The target is a protein from Thiocapsa annotated as a poly(3-hydroxybutyrate) depolymerase, and the sequence used here may be a single domain of it. The site combines a helical face, carrying both acidic and nonpolar side chains, with a neighbouring strand. The binder is a nanobody. All structures and outcomes here are computed predictions, and experiments might show different effects on binding.

Target sequence: MADIFIERIHRLGLDRALDQVDALAELLVSELDAECTWNGNRLDFARSGASGCVEVTDSLLTLEVHLGFLFKPFRERIEQSIMEQLETLIPPSPC

Starting nanobody: DVQLVESGGGLVQPGGSLRLSCAASGFTSSLNIMGWFRQAPGKEREFIGGIKIKSGITYYAVSVKGRFTISRDNSKNTLYLQMNSLRPEDTAVYYCAASRGDGHPEYAPYDYWGQGTLVTVSS

Backbone model:
Amino acid sequence: MADIFIERIHRLGLDRALDQVDALAELLVSELDAECTWNGNRLDFARSGASGCVEVTDSLLTLEVHLGFLFKPFRERIEQSIMEQLETLIPPSPC
Amino acid sequence: DVQLVESGGGLVQPGGSLRLSCAASGFTSSLNIMGWFRQAPGKEREFIGGIKIKSGITYYAVSVKGRFTISRDNSKNTLYLQMNSLRPEDTAVYYCAASRGDGHPEYAPYDYWGQGTLVTVSS
Repeated sequence: MADIFIERIHRLGLDRALDQVDALAELLVSELDAECTWNGNRLDFARSGASGCVEVTDSLLTLEVHLGFLFKPFRERIEQSIMEQLETLIPPSPC
Repeated sequence: DVQLVESGGGLVQPGGSLRLSCAASGFTSSLNIMGWFRQAPGKEREFIGGIKIKSGITYYAVSVKGRFTISRDNSKNTLYLQMNSLRPEDTAVYYCAASRGDGHPEYAPYDYWGQGTLVTVSS
């Protein structure tokens, strides 16, 4: 089971949503020392203590994160940080 | 002012493996993206995968998921494509390409292209 699961509706369309998730991947590499791999529209990422994936469609983004033992106590803080970043890169669809 | 030379193509049986190399030379310091494409007879050129040089983020088309691996040797300016579990539908001319642009390697504007290397998968 994922420690963090986020599902967001968006109106960017597939191409623009992929660009925004790619910007997220660059941050994961530069800020968190993660390794990232795209397979089609699915981004897989991993670093010491955390891993997960982002899947993108023309209207939906799904993010899962698995946290290692040392990071589990910080789940809520990590989830909030992810939500803030997603709001910047992929604004919520309604209004 | 950048030259790309592919090598490693050939004839291989289904289920076999090949490793393609792409040696880059010339003014390579401003390249941001390198990628692999292929074109089978009568078909449009197809993106296979790529890499962002600085971040190391790799990209793969769904058609090759789990079978192909991209890597790069920075000391030799060489991009590799390891192809495993080859199928007859992988038969194509394989091209290395490079871009000074940003963005997703599948859609990037590729400024430099190699001559191509033929891969034939046949029993």

Numbering runs sequentially along each chain and follows no antibody scheme. Every residue mentioned with a number below 50 is the target's, and every one above 50 is the nanobody's.

The starting design, which is the first lead, engages the target mainly through CDR2. Lys52 forms salt bridges with the target's Asp22 and Glu26, and Ser55 hydrogen-bonds to Glu26. Ile57 rests against Ala25, Glu26, Val29 and Cys36, while Tyr59 lies against Asp22 and Trp38. The backbones of Thr58 and the framework residue Tyr60 pair with the target's backbone between Cys36 and Gly40.

The variant Y59V ranks lower than the starting design. Tyrosine hydrogen-bonds to the target's Asp22 as well as leaning on it and on Trp38, whereas valine reaches only Trp38. Lys52 and Ser55 gain some packing against the helix, but this apparently cannot make up for the missing ring and hydroxyl.

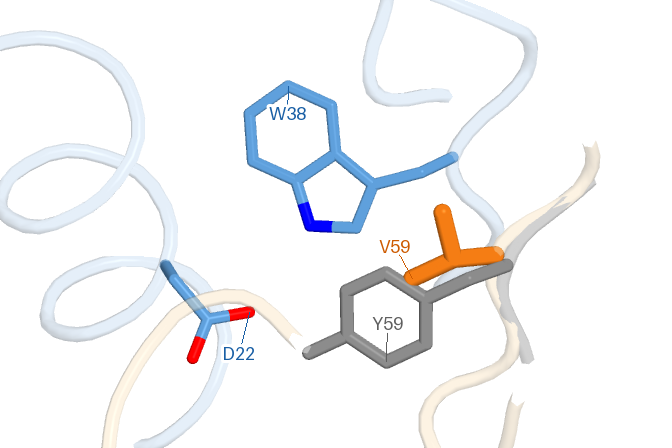
Y59V beside target Asp22 and Trp38, with the old side chain in gray, the new one in orange and target residues in blue. Throughout, dashed lines are the polar contacts of just the one model drawn; the description keeps to bonds found in a majority of the models.

Combining T58S with Y59H also ranks lower. His59 keeps the hydrogen bond to the target's Asp22 and the contact with Trp38, but no longer packs against Asp22. Ser58 retains its backbone bond to Trp38 while losing the bonds to Cys36 and Thr37, and Ser55 loses its bond to Glu26. Either change could be responsible.

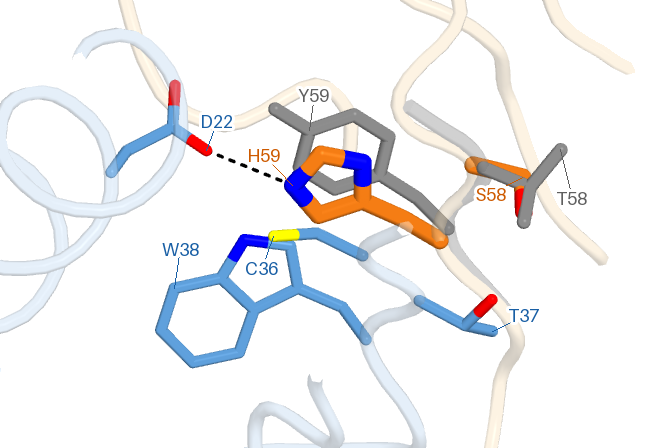
T58S and Y59H with target Asp22, Cys36, Thr37 and Trp38.

With S55T and G101D, the rank is essentially unchanged, and the starting design remains the current lead. Thr55 exchanges serine's hydrogen bond to the target's Glu26 for a glancing contact with Val29, which suggests that the bond is dispensable. Position 101, in CDR3, makes no lasting target contact as either glycine or aspartate.

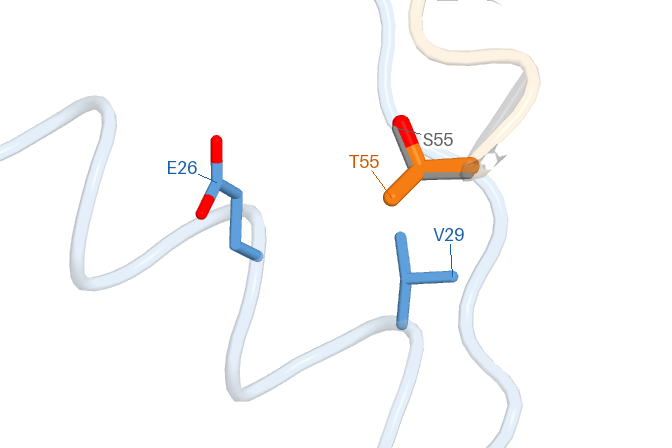
S55T near target Glu26 and Val29.

The pair K52H and S55W ranks far lower. The nanobody can no longer be placed reliably on the target, so its new contacts are unknown. Histidine, shorter than lysine and mostly uncharged, is probably a poor partner for the target's Asp22 and Glu26, and tryptophan may crowd the space that serine occupies.

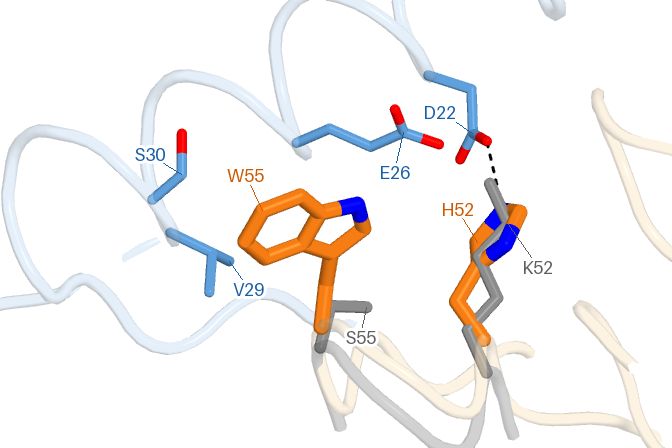
K52H and S55W with target Asp22, Glu26, Val29 and Ser30.

A variant carrying I57S and Y107T likewise ranks far lower, and its binding mode is uncertain. In the current lead, Tyr107 only grazes the target's Asp15, while Ile57 fills the patch between helix and strand. Putting a small polar group on that largely nonpolar patch is the likelier cause.

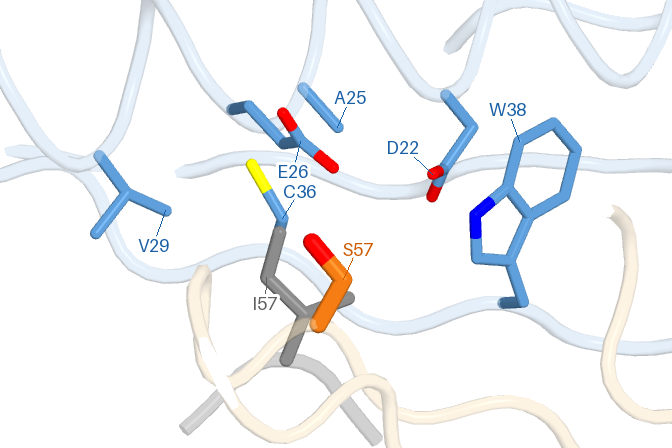
I57S among target Ala25, Glu26, Val29, Cys36 and Trp38.

The single change G103R ranks higher and becomes the current lead. Glycine in this CDR3 position merely brushes the target's Asp22, but arginine extends a positive charge to Asp19 and forms a salt bridge. Its neighbour His104 also settles against Leu18 and Trp38 and gains a backbone hydrogen bond to Asp19. The benefit plausibly comes from both the charge pair and the closer engagement of the loop.

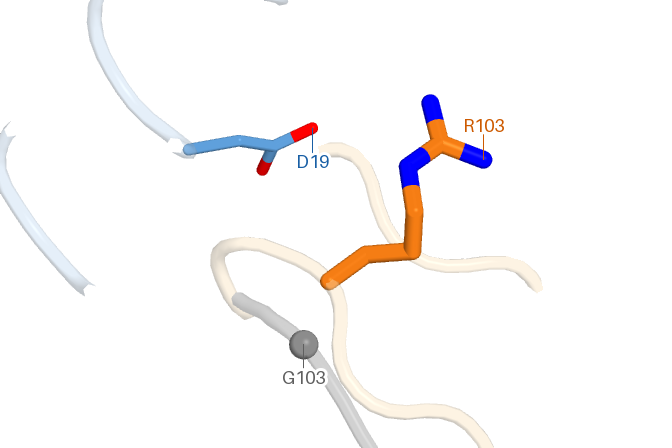
G103R beside target Asp19.

Introducing I57R and R103K gives a variant that ranks far lower, with no dependable placement on the target. Lysine preserves the charge that suits the target's Asp19, so suspicion falls mainly on Arg57, which brings a long, charged side chain to the surface around Ala25 and Val29.

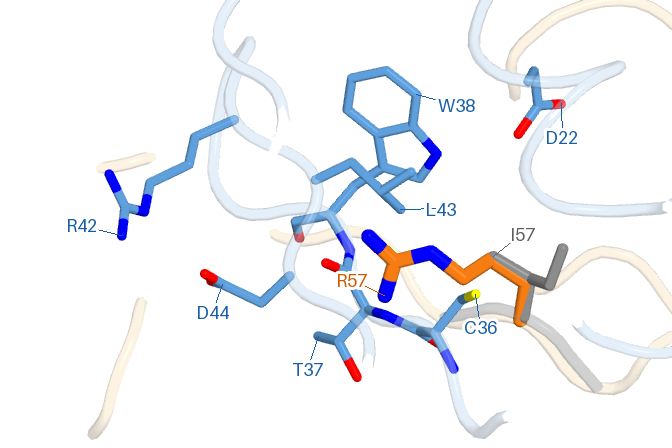
I57R, laid onto the earlier design's pose, with target Asp22, Cys36, Trp38, Leu43 and Asp44.

Together, K52R and S55T rank higher, and both are carried forward. Arg52 keeps the salt bridge to the target's Asp22, although the one to Glu26 is absent in this model. Thr55 packs against Glu26 and Val29, which serine only skims in the preceding lead, and His104 gains a hydrogen bond to Asp22. The earlier neutral variant containing S55T points toward arginine, whose broad charged tip suits carboxylates, but the contributions are not separated.

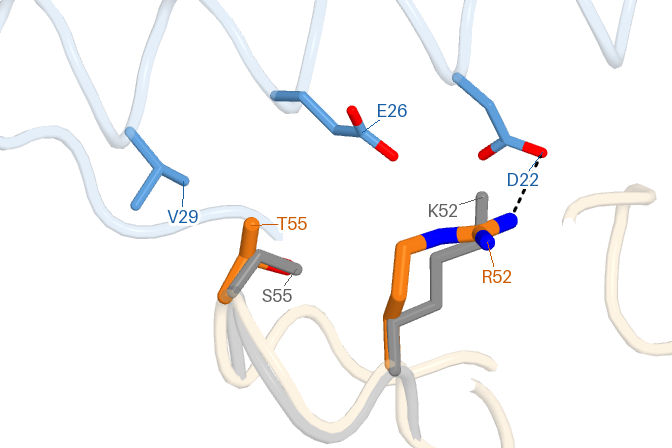
K52R and S55T with target Asp22, Glu26 and Val29.

The variant with R52I and Y59L ranks lower. Both changes withdraw a polar partner from the target's Asp22: isoleucine cannot form the salt bridge, and leucine keeps only the contact with Trp38. New salt bridges appear from Lys54 to Glu26 and from Arg103 to Asp15, yet charge pairs elsewhere seem not to replace what is lost around Asp22.

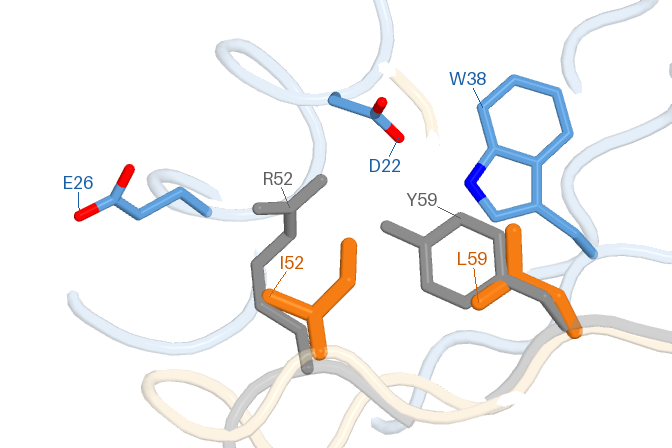
R52I and Y59L with target Asp22, Glu26 and Trp38.

T55S with T58L ranks about level with the current lead and is not retained. Ser55 trades packing for a hydrogen bond to the target's Glu26. Leu58 loses threonine's hydrogen bond to Thr37, and the framework residue Lys65 loses contact with Asn39. The backbone bond from position 58 to Trp38 survives, which may explain why so different a side chain is tolerated.

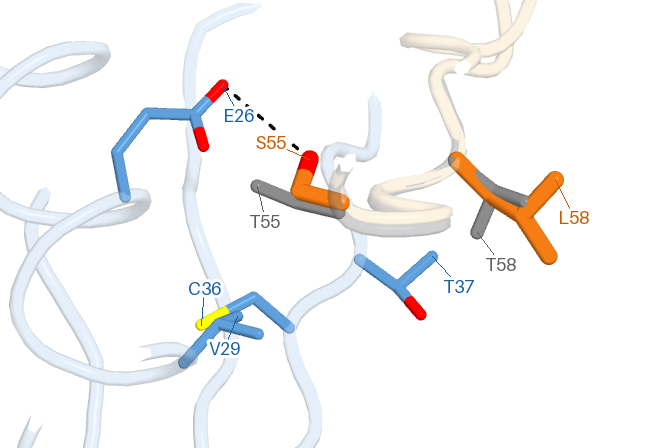
T55S and T58L with target Glu26, Val29, Cys36 and Thr37.

When T55S is paired with Y107N, the variant ranks higher and becomes the current lead. Ser55 again bonds to the target's Glu26, and Asn107 replaces tyrosine's packing against Leu18 with a hydrogen bond to Asp15. Thr58 also recovers its backbone bond to Cys36. A compact amide is a reasonable partner for an aspartate, and the preceding variant shows no gain with Ser55, so Y107N may matter more, though neither change is tested alone.

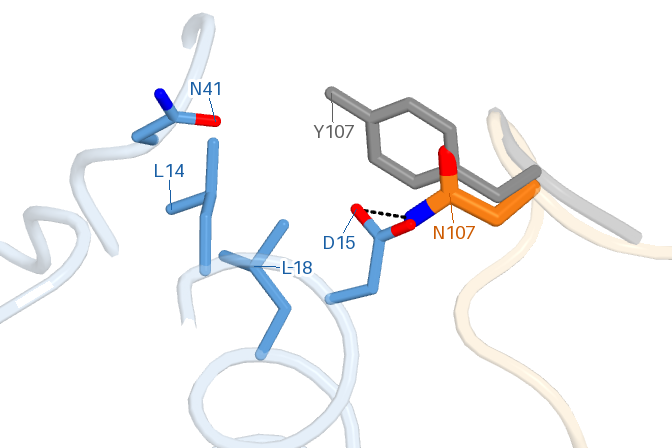
Y107N among target Leu14, Asp15, Leu18 and Asn41.

I57V leaves the rank about the same, so isoleucine stays. Valine, shorter by one carbon, keeps the contact with the target's Cys36 but loses those with Ala25, Glu26 and Val29, while Ser55 picks up contact with Val29. A branched, nonpolar side chain appears sufficient here even with less reach.

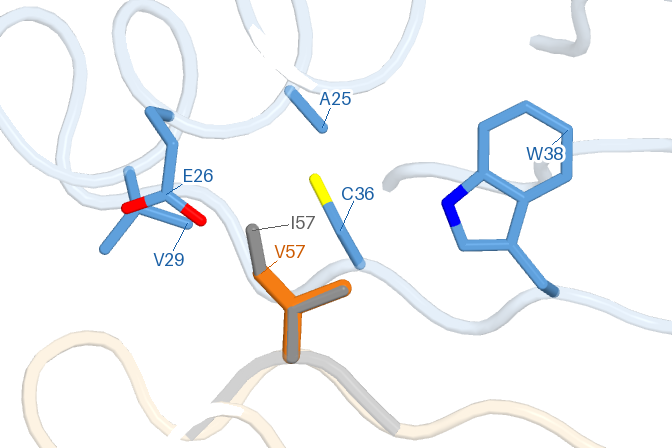
I57V with target Ala25, Glu26, Val29, Cys36 and Trp38.

The combination of R52P and I57N ranks far lower and yields no trustworthy model of the complex. In the current lead, Arg52 forms salt bridges with both Asp22 and Glu26 of the target. Proline removes that charge and may distort the CDR2 backbone, while asparagine puts a polar amide in place of isoleucine's hydrocarbon. Either could be costly.

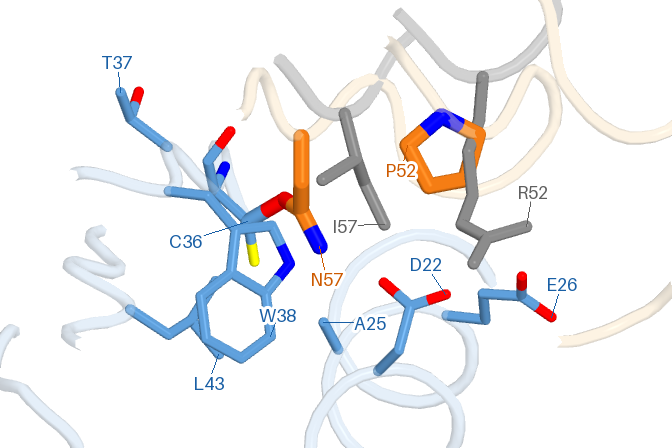
R52P and I57N with target Asp22, Ala25, Glu26, Cys36 and Trp38.

Making I57V together with N107M produces no clear shift in rank, and the current lead stands. Val57 again packs only against the target's Cys36. Met107 gives up the hydrogen bond to Asp15 and lies against Asp15 and Leu18 instead. Since I57V is neutral alone, this packing seems a fair substitute for the bond.

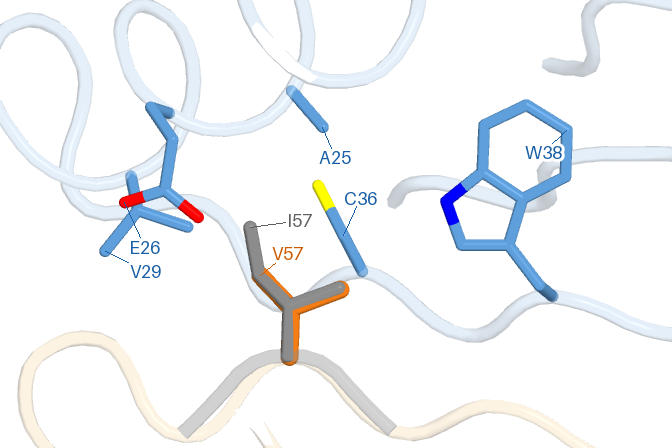
I57V beside target Ala25, Glu26, Val29, Cys36 and Trp38.

With I57K and R103H, the nanobody ranks far lower, and its position on the target is unresolved. Lysine introduces charge where isoleucine covers a mostly nonpolar patch, and histidine is unlikely to sustain arginine's salt bridge to the target's Asp19. Both CDR2 and CDR3 may therefore lose their hold.

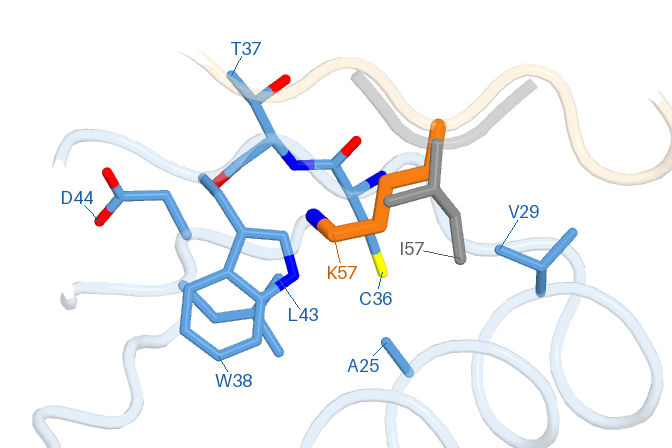
I57K, laid onto the earlier design's pose, with target Ala25, Val29, Cys36, Trp38 and Asp44.

R52N plus Y59M also ranks far lower, leaving no reliable contacts to inspect. Asparagine lacks the charge that pairs with the target's Asp22 and Glu26, and methionine lacks the hydroxyl that bonds to Asp22. As with R52I and Y59L, stripping partners from this aspartate is a plausible cause, although it does not explain why this drop is larger.

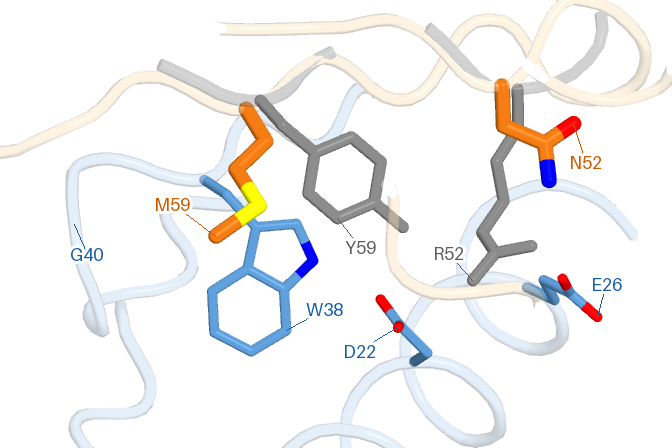
R52N and Y59M with target Asp22, Glu26, Trp38 and Gly40.

The variant bearing T58S and N107V ranks lower. Ser58 keeps threonine's bonds to the target's Cys36, Thr37 and Trp38, so the contacts reveal no penalty there, though serine generally favors a strand conformation less. Val107 touches Asp15 without hydrogen-bonding to it and, unlike methionine, adds no packing against Leu18. That uncompensated loss may contribute, but the two changes cannot be disentangled.

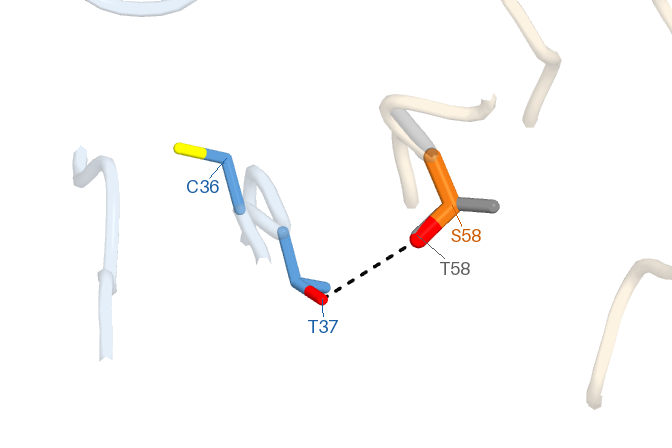
T58S beside target Cys36 and Thr37.

On its own, N107H ranks on a par with the current lead, which keeps its asparagine. Histidine loses the hydrogen bond to the target's Asp15, but packs against Asp15 and Leu18 and bonds to Asp19. This part of the helix seems to accept several arrangements of contacts.

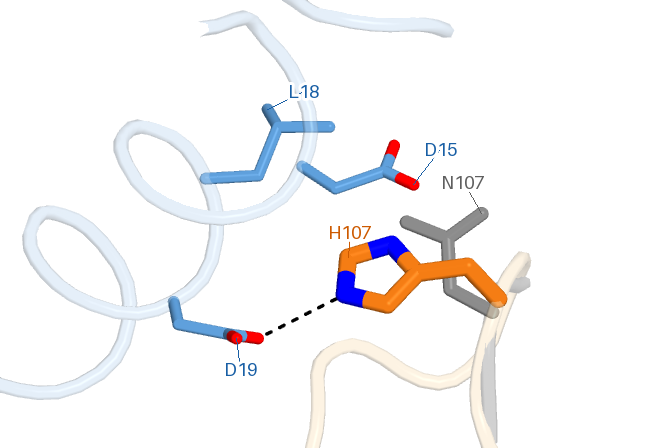
N107H with target Asp15, Leu18 and Asp19.

S55M combined with I57N ranks far lower, and no convincing complex emerges. Methionine removes the hydroxyl that bonds to the target's Glu26, but variants with Thr55 manage without that bond. Although methionine's bulk could contribute, Asn57 is the stronger suspect, because every variant with a polar or charged residue at 57 ranks far lower.

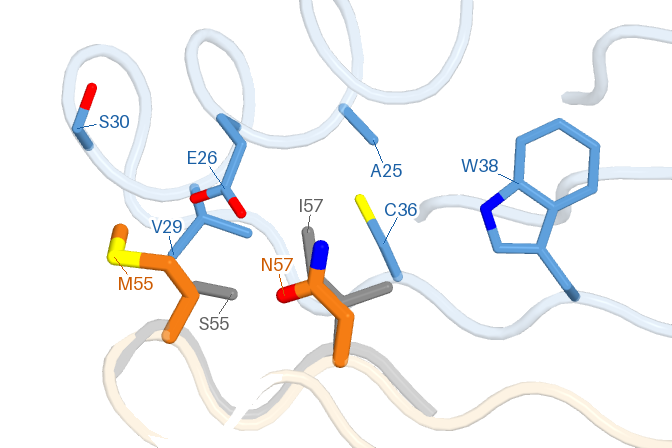
S55M and I57N, laid onto the earlier design's pose, with target Ala25, Glu26, Val29, Ser30 and Cys36.

The best design overall is the lead established by T55S and Y107N. It ranks far higher than the starting nanobody, and its interface is predicted with confidence. Because position 55 has returned to serine, its net changes are K52R, G103R and Y107N.

Final nanobody: DVQLVESGGGLVQPGGSLRLSCAASGFTSSLNIMGWFRQAPGKEREFIGGIRIKSGITYYAVSVKGRFTISRDNSKNTLYLQMNSLRPEDTAVYYCAASRGDRHPENAPYDYWGQGTLVTVSS

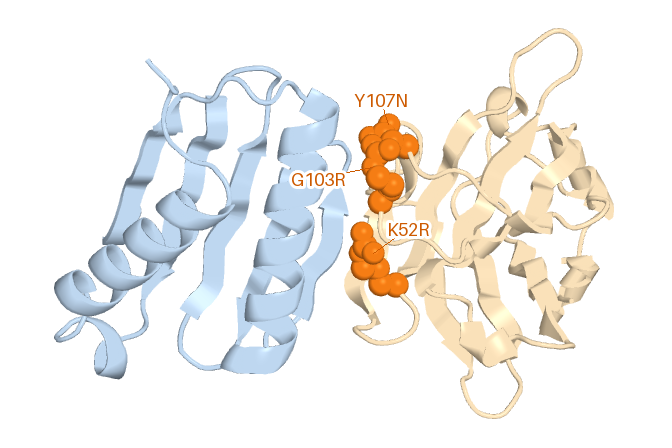
The whole final complex, with the target in pale blue, the nanobody in pale orange and the side chains changed by K52R, G103R and Y107N as orange spheres.

For this target, the predictions favor a binder that meets the acidic helix with positive charge and covers the adjacent nonpolar patch. Arginine at 52 pairs with the target's Asp22 and Glu26, and arginine at 103 pairs with Asp19. Isoleucine or valine suits position 57. Tyr59 and His104 each combine a hydrogen bond to Asp22 with packing against Trp38, while the backbones of Thr58 and Tyr60 fasten the binder along the target's strand. There is more freedom at 55, where serine and threonine both serve, and at 107, where asparagine, histidine and methionine rank similarly.

The predictions disfavor polar or charged side chains at 57, loss of the positive charge at 52 and smaller replacements for Tyr59, and both variants with serine at 58 also rank lower. Apart from Y59V, these cautions rest on paired changes, so they are best read as recurring patterns whose individual causes are inferred.